Scientist: The target is a putative tRNA (cytidine(34)-2'-O)-methyltransferase: MPQIVLVNPQIPPNTGNIARTCAATGTELHLVGPLGFEISDRYLKRAGLDYWPYVKFHYHDSIEVFQSVQKQRGGRCLGFSVRGDFNYINFEFQADDWLLFGSETAGLPAATLSTCDSTLYIPMYEPGVRSLNLSVSVAIGLFECRRQLGYLQ

The starting binder is an antibody Fv: VH: EVKLEESGGGLVQAGGSMKLSCVASGFTFSKAYMNWVRQSPEKGLEWVAEILSKAYGYATHYAESVKGRFSISRDDSRSTVYLQMNNLRAEDTGIYYCTRPRTLFSPGNYYWGQGTSVTVSS VL: DIVLTQSPASLAVSPGQRATISCRPSESITSFIFNDFNWFQQKPGQPPKLLIYAASTLLSGVPARFTGSGSGTDFSLNIHPMEEDDIAMYFCQQLSSDPITFGGGTKLEIK

Numbering each chain sequentially, where do they meet?

Colleague: Every structure and outcome here is computed, not measured. Heavy-chain loops cover the target's L35–S40 loop and nearby P12, F57 and Y59. The light chain meets the target's D41–R46 helix, W52 and P53.

Scientist: Rate light-chain L59A as positive, negative or null for affinity.

Colleague: Positive, by prediction, so it becomes the current lead. Neither side chain at this CDR-L2 position steadily touches the target. Elsewhere, heavy-chain R102 gains a salt bridge to target D41 and some packing shifts, but no direct contact explains the benefit.

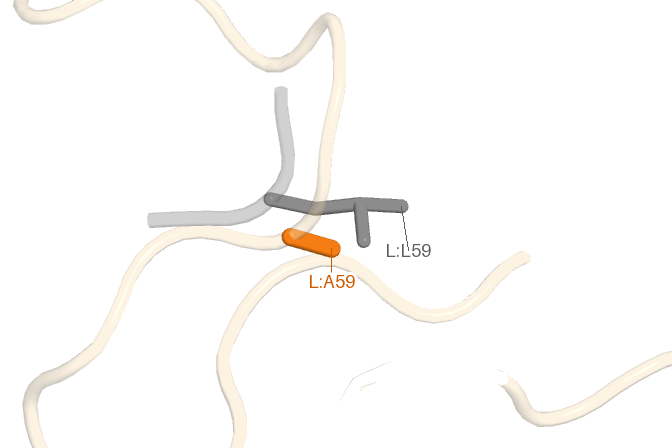
Light-chain L59A, old side chain gray and new orange, with target residues, otherwise blue, too distant to appear. These views use one predicted model apiece and draw its polar contacts as dashes; the discussion ignores those that don't recur across predictions.

Scientist: How does light-chain F32D affect recognition?

Colleague: Predicted recognition suffers badly. This CDR-L1 phenylalanine lies against target L44, K45, W52 and P53, whereas aspartate keeps no stable contact. A short, charged group probably suits that largely hydrophobic patch poorly.

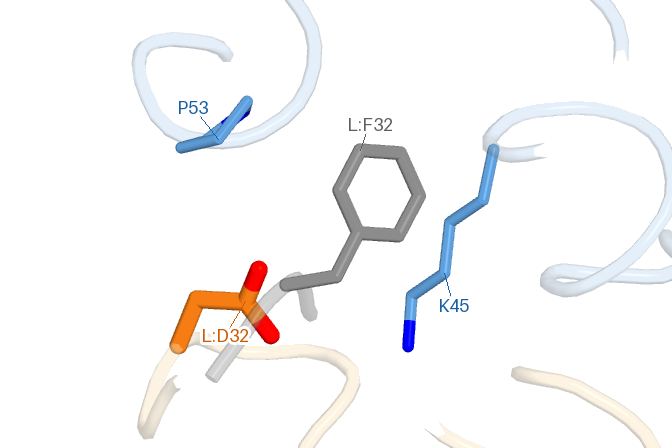
Light-chain F32D with target K45 and P53.

Scientist: True or false: against the current lead, heavy-chain Y56L changes binding very little.

Colleague: False; modelled binding deteriorates. In CDR-H2, leucine still touches target P12 and Y43 but loses tyrosine's hydrogen bond to the target's E38 backbone. Hydrophobic bulk alone seems insufficient.

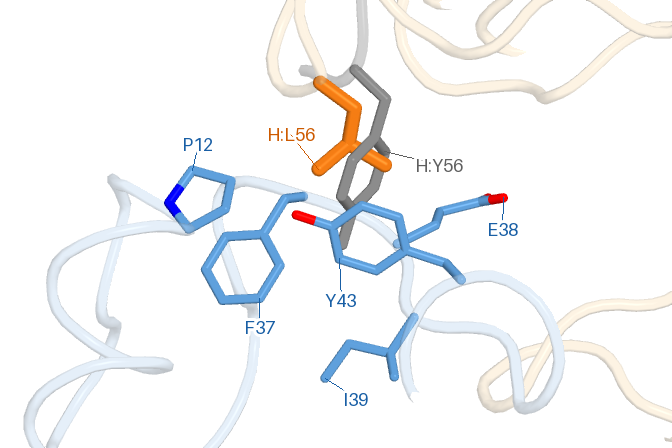
Heavy-chain Y56L with target P12, E38 and Y43.

Scientist: Predict the consequence of light-chain F32I for engagement.

Colleague: Weaker engagement is expected. Isoleucine keeps target P53 but gives up L44, K45 and W52. Although hydrophobic, it apparently cannot span the patch as a broad ring does.

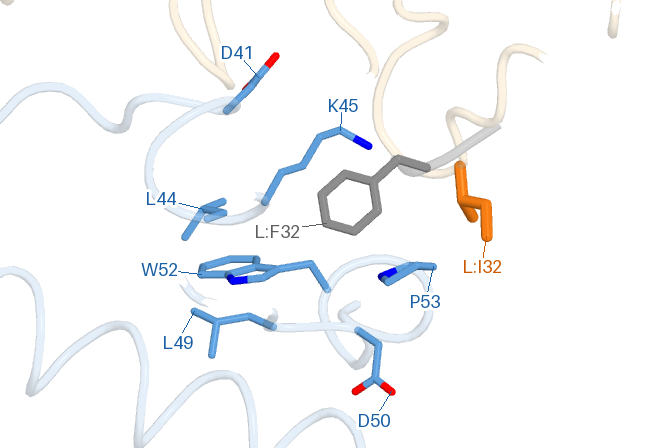
Light-chain F32I with target L44, K45, W52 and P53.

Scientist: Does the heavy-chain R102D variant hold on more tightly?

Colleague: Seemingly not; its predicted grip loosens sharply. The CDR-H3 arginine pairs with target D41, which aspartate would plausibly repel. That remains an inference, since the variant cannot be placed reliably.

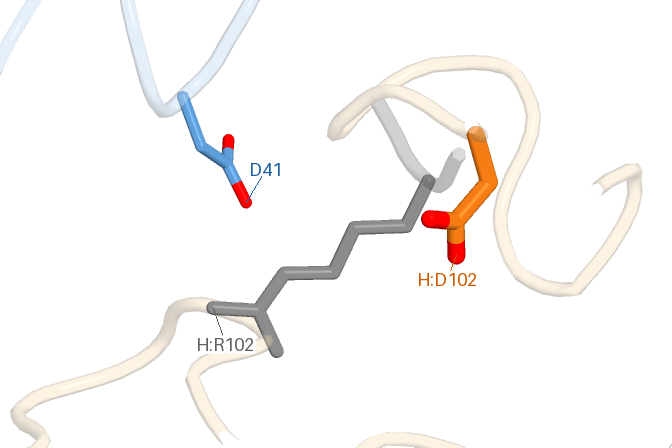
Heavy-chain R102D with target D41.

Scientist: How would you rate heavy-chain K31I for affinity?

Colleague: Positive in the predictions, and it joins the current lead. This CDR-H1 position loses a hydrogen bond to the target's L35 backbone but still rests on G36, F37 and E38. Isoleucine may cover that loop without the cost of partly burying a charge.

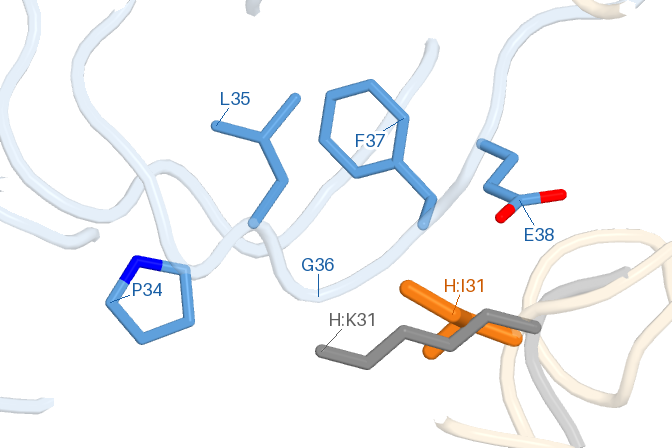
Heavy-chain K31I with target L35 through E38.

Scientist: Help me understand what heavy-chain Y56D + light-chain F32Y does to recognition.

Colleague: Computed recognition suffers. The aspartate loses target P12, Y43 and the E38 backbone bond. The new tyrosine keeps phenylalanine's partners, adding target D50 and a bond from its own backbone to D41. That points toward the aspartate, though this pair cannot establish it.

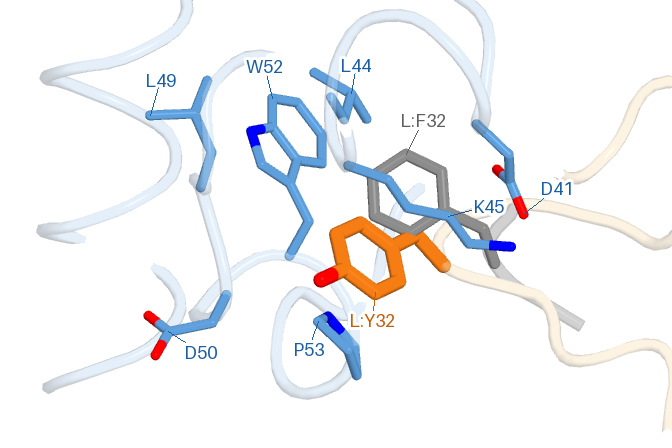
Light-chain F32Y with target D41, L44, D50 and W52.

Scientist: True or false: heavy-chain Y33F + light-chain T30K + light-chain F37L leaves binding much the same.

Colleague: False; predicted binding improves, and all three enter the current lead. Heavy-chain F33 keeps target S40 and adds Y43. Light-chain position 30 loses a marginal touch on target K45, while position 37 has no lasting contact either way. The added packing may help, but no replacement can be credited individually.

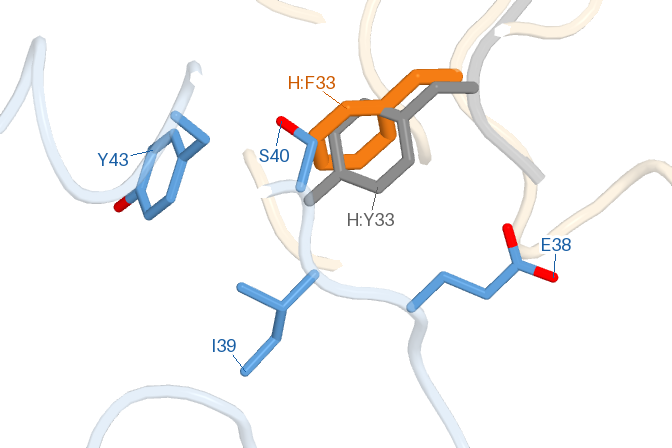
Heavy-chain Y33F with target S40 and Y43.

Scientist: What follows for engagement from light-chain S96G + S97D?

Colleague: Essentially no change is predicted, so the current lead stays. In CDR-L3, glycine preserves the hydrogen bond to target K45, which needs only the binder's backbone. The aspartate merely grazes that lysine, and light-chain D36 loses its salt bridge to it.

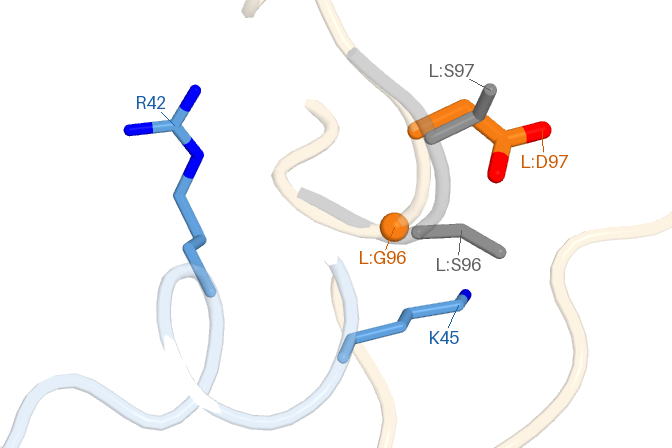
Light-chain S96G + S97D with target R42 and K45.

Scientist: Does heavy-chain L52R + light-chain S97H grip more tightly?

Colleague: Seemingly not; the modelled grip is far looser. Arginine retains leucine's contact with target Y43 but brings positive charge near target R46, which loses its salt bridge to heavy-chain E50. Histidine only brushes target K45. Repulsion is plausible, although the two effects are not separated.

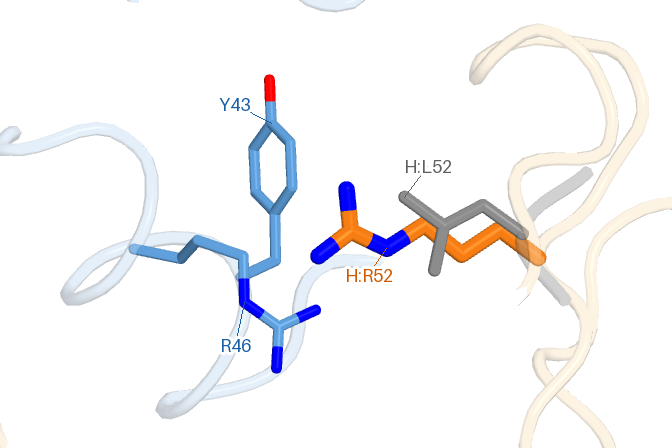
Heavy-chain L52R with target Y43 and R46.

Scientist: Rate heavy-chain Y56R + light-chain D36T for affinity.

Colleague: Strongly negative, by prediction. This removes the tyrosine touching target P12, Y43 and E38, and an aspartate that pairs with target K45 while lying near the like-charged target D41. No dependable bound arrangement emerges, so contacts cannot apportion the damage.

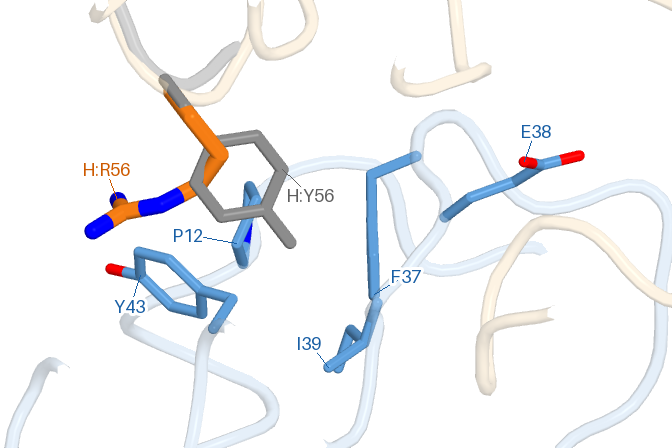
Heavy-chain Y56R overlaid on the earlier pose, with target P12, E38 and Y43.

Scientist: I wonder how light-chain S31G + L95E affects recognition.

Colleague: Predicted recognition improves, making this the current lead. Glycine comes just within reach of target D41, and glutamate, like the leucine before it, skims target R42. Light-chain K30 gains a backbone hydrogen bond to target K45, while heavy-chain R102 and light-chain D36 lose their salt bridges. Loop flexibility or charge attraction might contribute, but the contacts give no clear explanation.

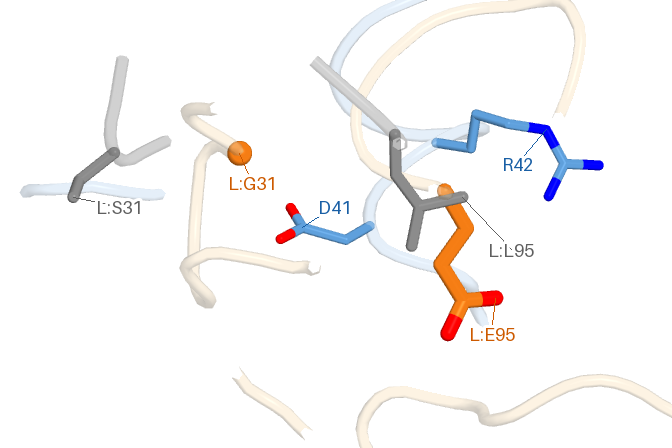
Light-chain S31G + L95E with target D41 and R42.

Scientist: True or false: heavy-chain I31W + heavy-chain Y56F + light-chain S97N hardly alters binding.

Colleague: False; computed binding deteriorates. Tryptophan spreads across target P34 through F37, with new hydrogen bonds to that loop's backbone. However, phenylalanine lacks the hydroxyl to bond with the target's E38 backbone, and asparagine loses serine's bond to target K45. Those losses may outweigh the gains, or tryptophan may itself fit poorly.

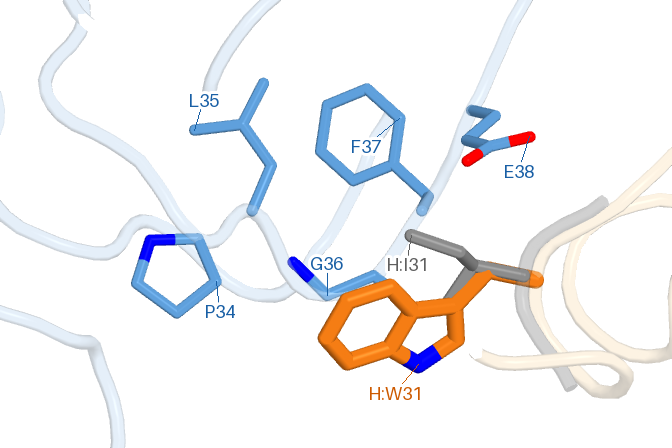
Heavy-chain I31W with target P34 through E38.

Scientist: Predict engagement for light-chain F32T + F34P + S97T.

Colleague: It is expected to weaken. At position 32, threonine keeps target L44, W52 and P53 but loses K45, L49 and D50. Both it and the proline, which has no amide hydrogen, lose backbone bonds to target D41. Position 97 still bonds to target K45, so the CDR-L1 pair seems the likelier cause.

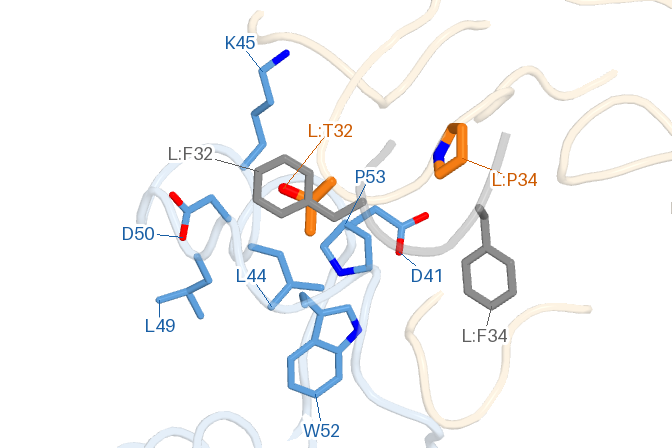
Light-chain F32T + F34P with target D41, L44, K45 and W52.

Scientist: Does the light-chain F32Y + I33F variant hold on more tightly?

Colleague: Seemingly not; its predicted grip stays similar, and the current lead stands. Both backbone bonds to target D41 survive. Tyrosine loses target W52, which the new phenylalanine still touches while adding L44. The rings appear to cover much the same surface.

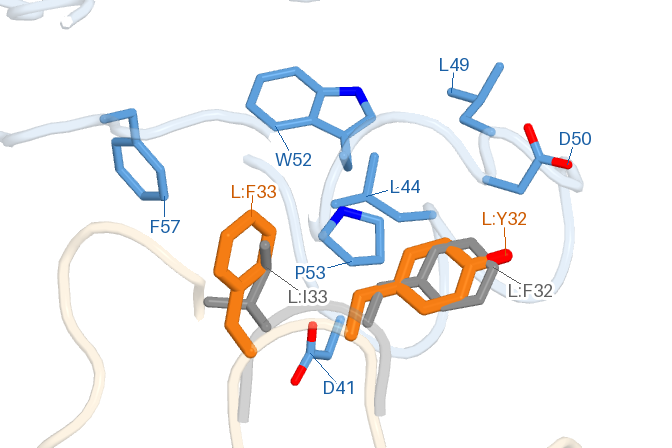
Light-chain F32Y + I33F with target D41, L44, W52 and F57.

Scientist: Is heavy-chain F105Y positive, negative or null for affinity?

Colleague: Negative, the predictions suggest. This CDR-H3 ring keeps target L35, E38 and Y59 but loses L31, F37 and F57. The added hydroxyl probably fits poorly among those hydrophobic side chains.

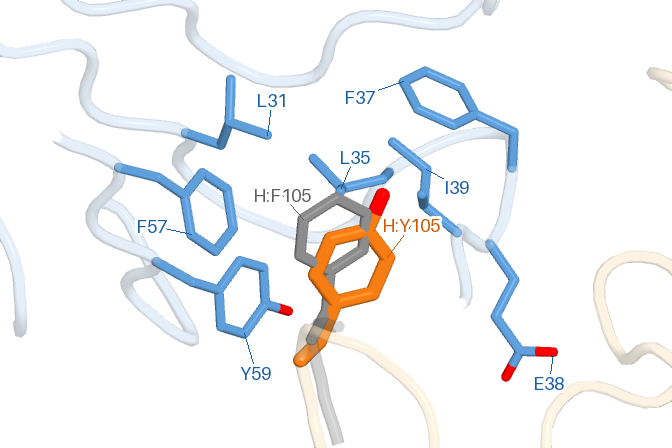
Heavy-chain F105Y with target L31, F37, F57 and Y59.

Scientist: Which design comes out best overall?

Colleague: The one carrying heavy-chain K31I + Y33F and light-chain T30K + S31G + F37L + L59A + L95E. It has a confidently modelled interface and is predicted to bind far better than the start: VH: EVKLEESGGGLVQAGGSMKLSCVASGFTFSIAFMNWVRQSPEKGLEWVAEILSKAYGYATHYAESVKGRFSISRDDSRSTVYLQMNNLRAEDTGIYYCTRPRTLFSPGNYYWGQGTSVTVSS VL: DIVLTQSPASLAVSPGQRATISCRPSESIKGFIFNDLNWFQQKPGQPPKLLIYAASTLASGVPARFTGSGSGTDFSLNIHPMEEDDIAMYFCQQESSDPITFGGGTKLEIK

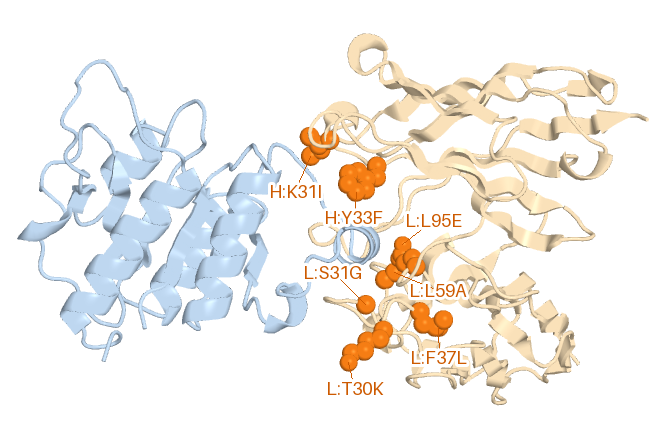
The final complex, target pale blue and binder pale orange, with side chains differing from the start as orange spheres.

Scientist: So what does this target want from a binder?

Colleague: The predictions favor three aromatic anchors: light-chain F32 across target L44, W52 and P53; heavy-chain Y56, bonding to the target's E38 backbone; and heavy-chain F105 against target L31, F37 and F57. Tyrosine appears tolerable at the first of these. Isoleucine is preferred to lysine at heavy-chain position 31.

Around them, the backbone of light-chain positions 32–34 bonds to target D41, and that of heavy-chain L104 to target I39. Heavy-chain E50 and light-chain D98 pair with target R42 and R46, and heavy-chain R100 with target E38, though no variant replaces those three binder residues.

The predictions argue against nonaromatic anchors, a hydroxyl on heavy-chain F105 and an acid at heavy-chain position 102. Less certainly, they also disfavor removing the heavy-chain Y56 hydroxyl or placing positive charge beside target R46.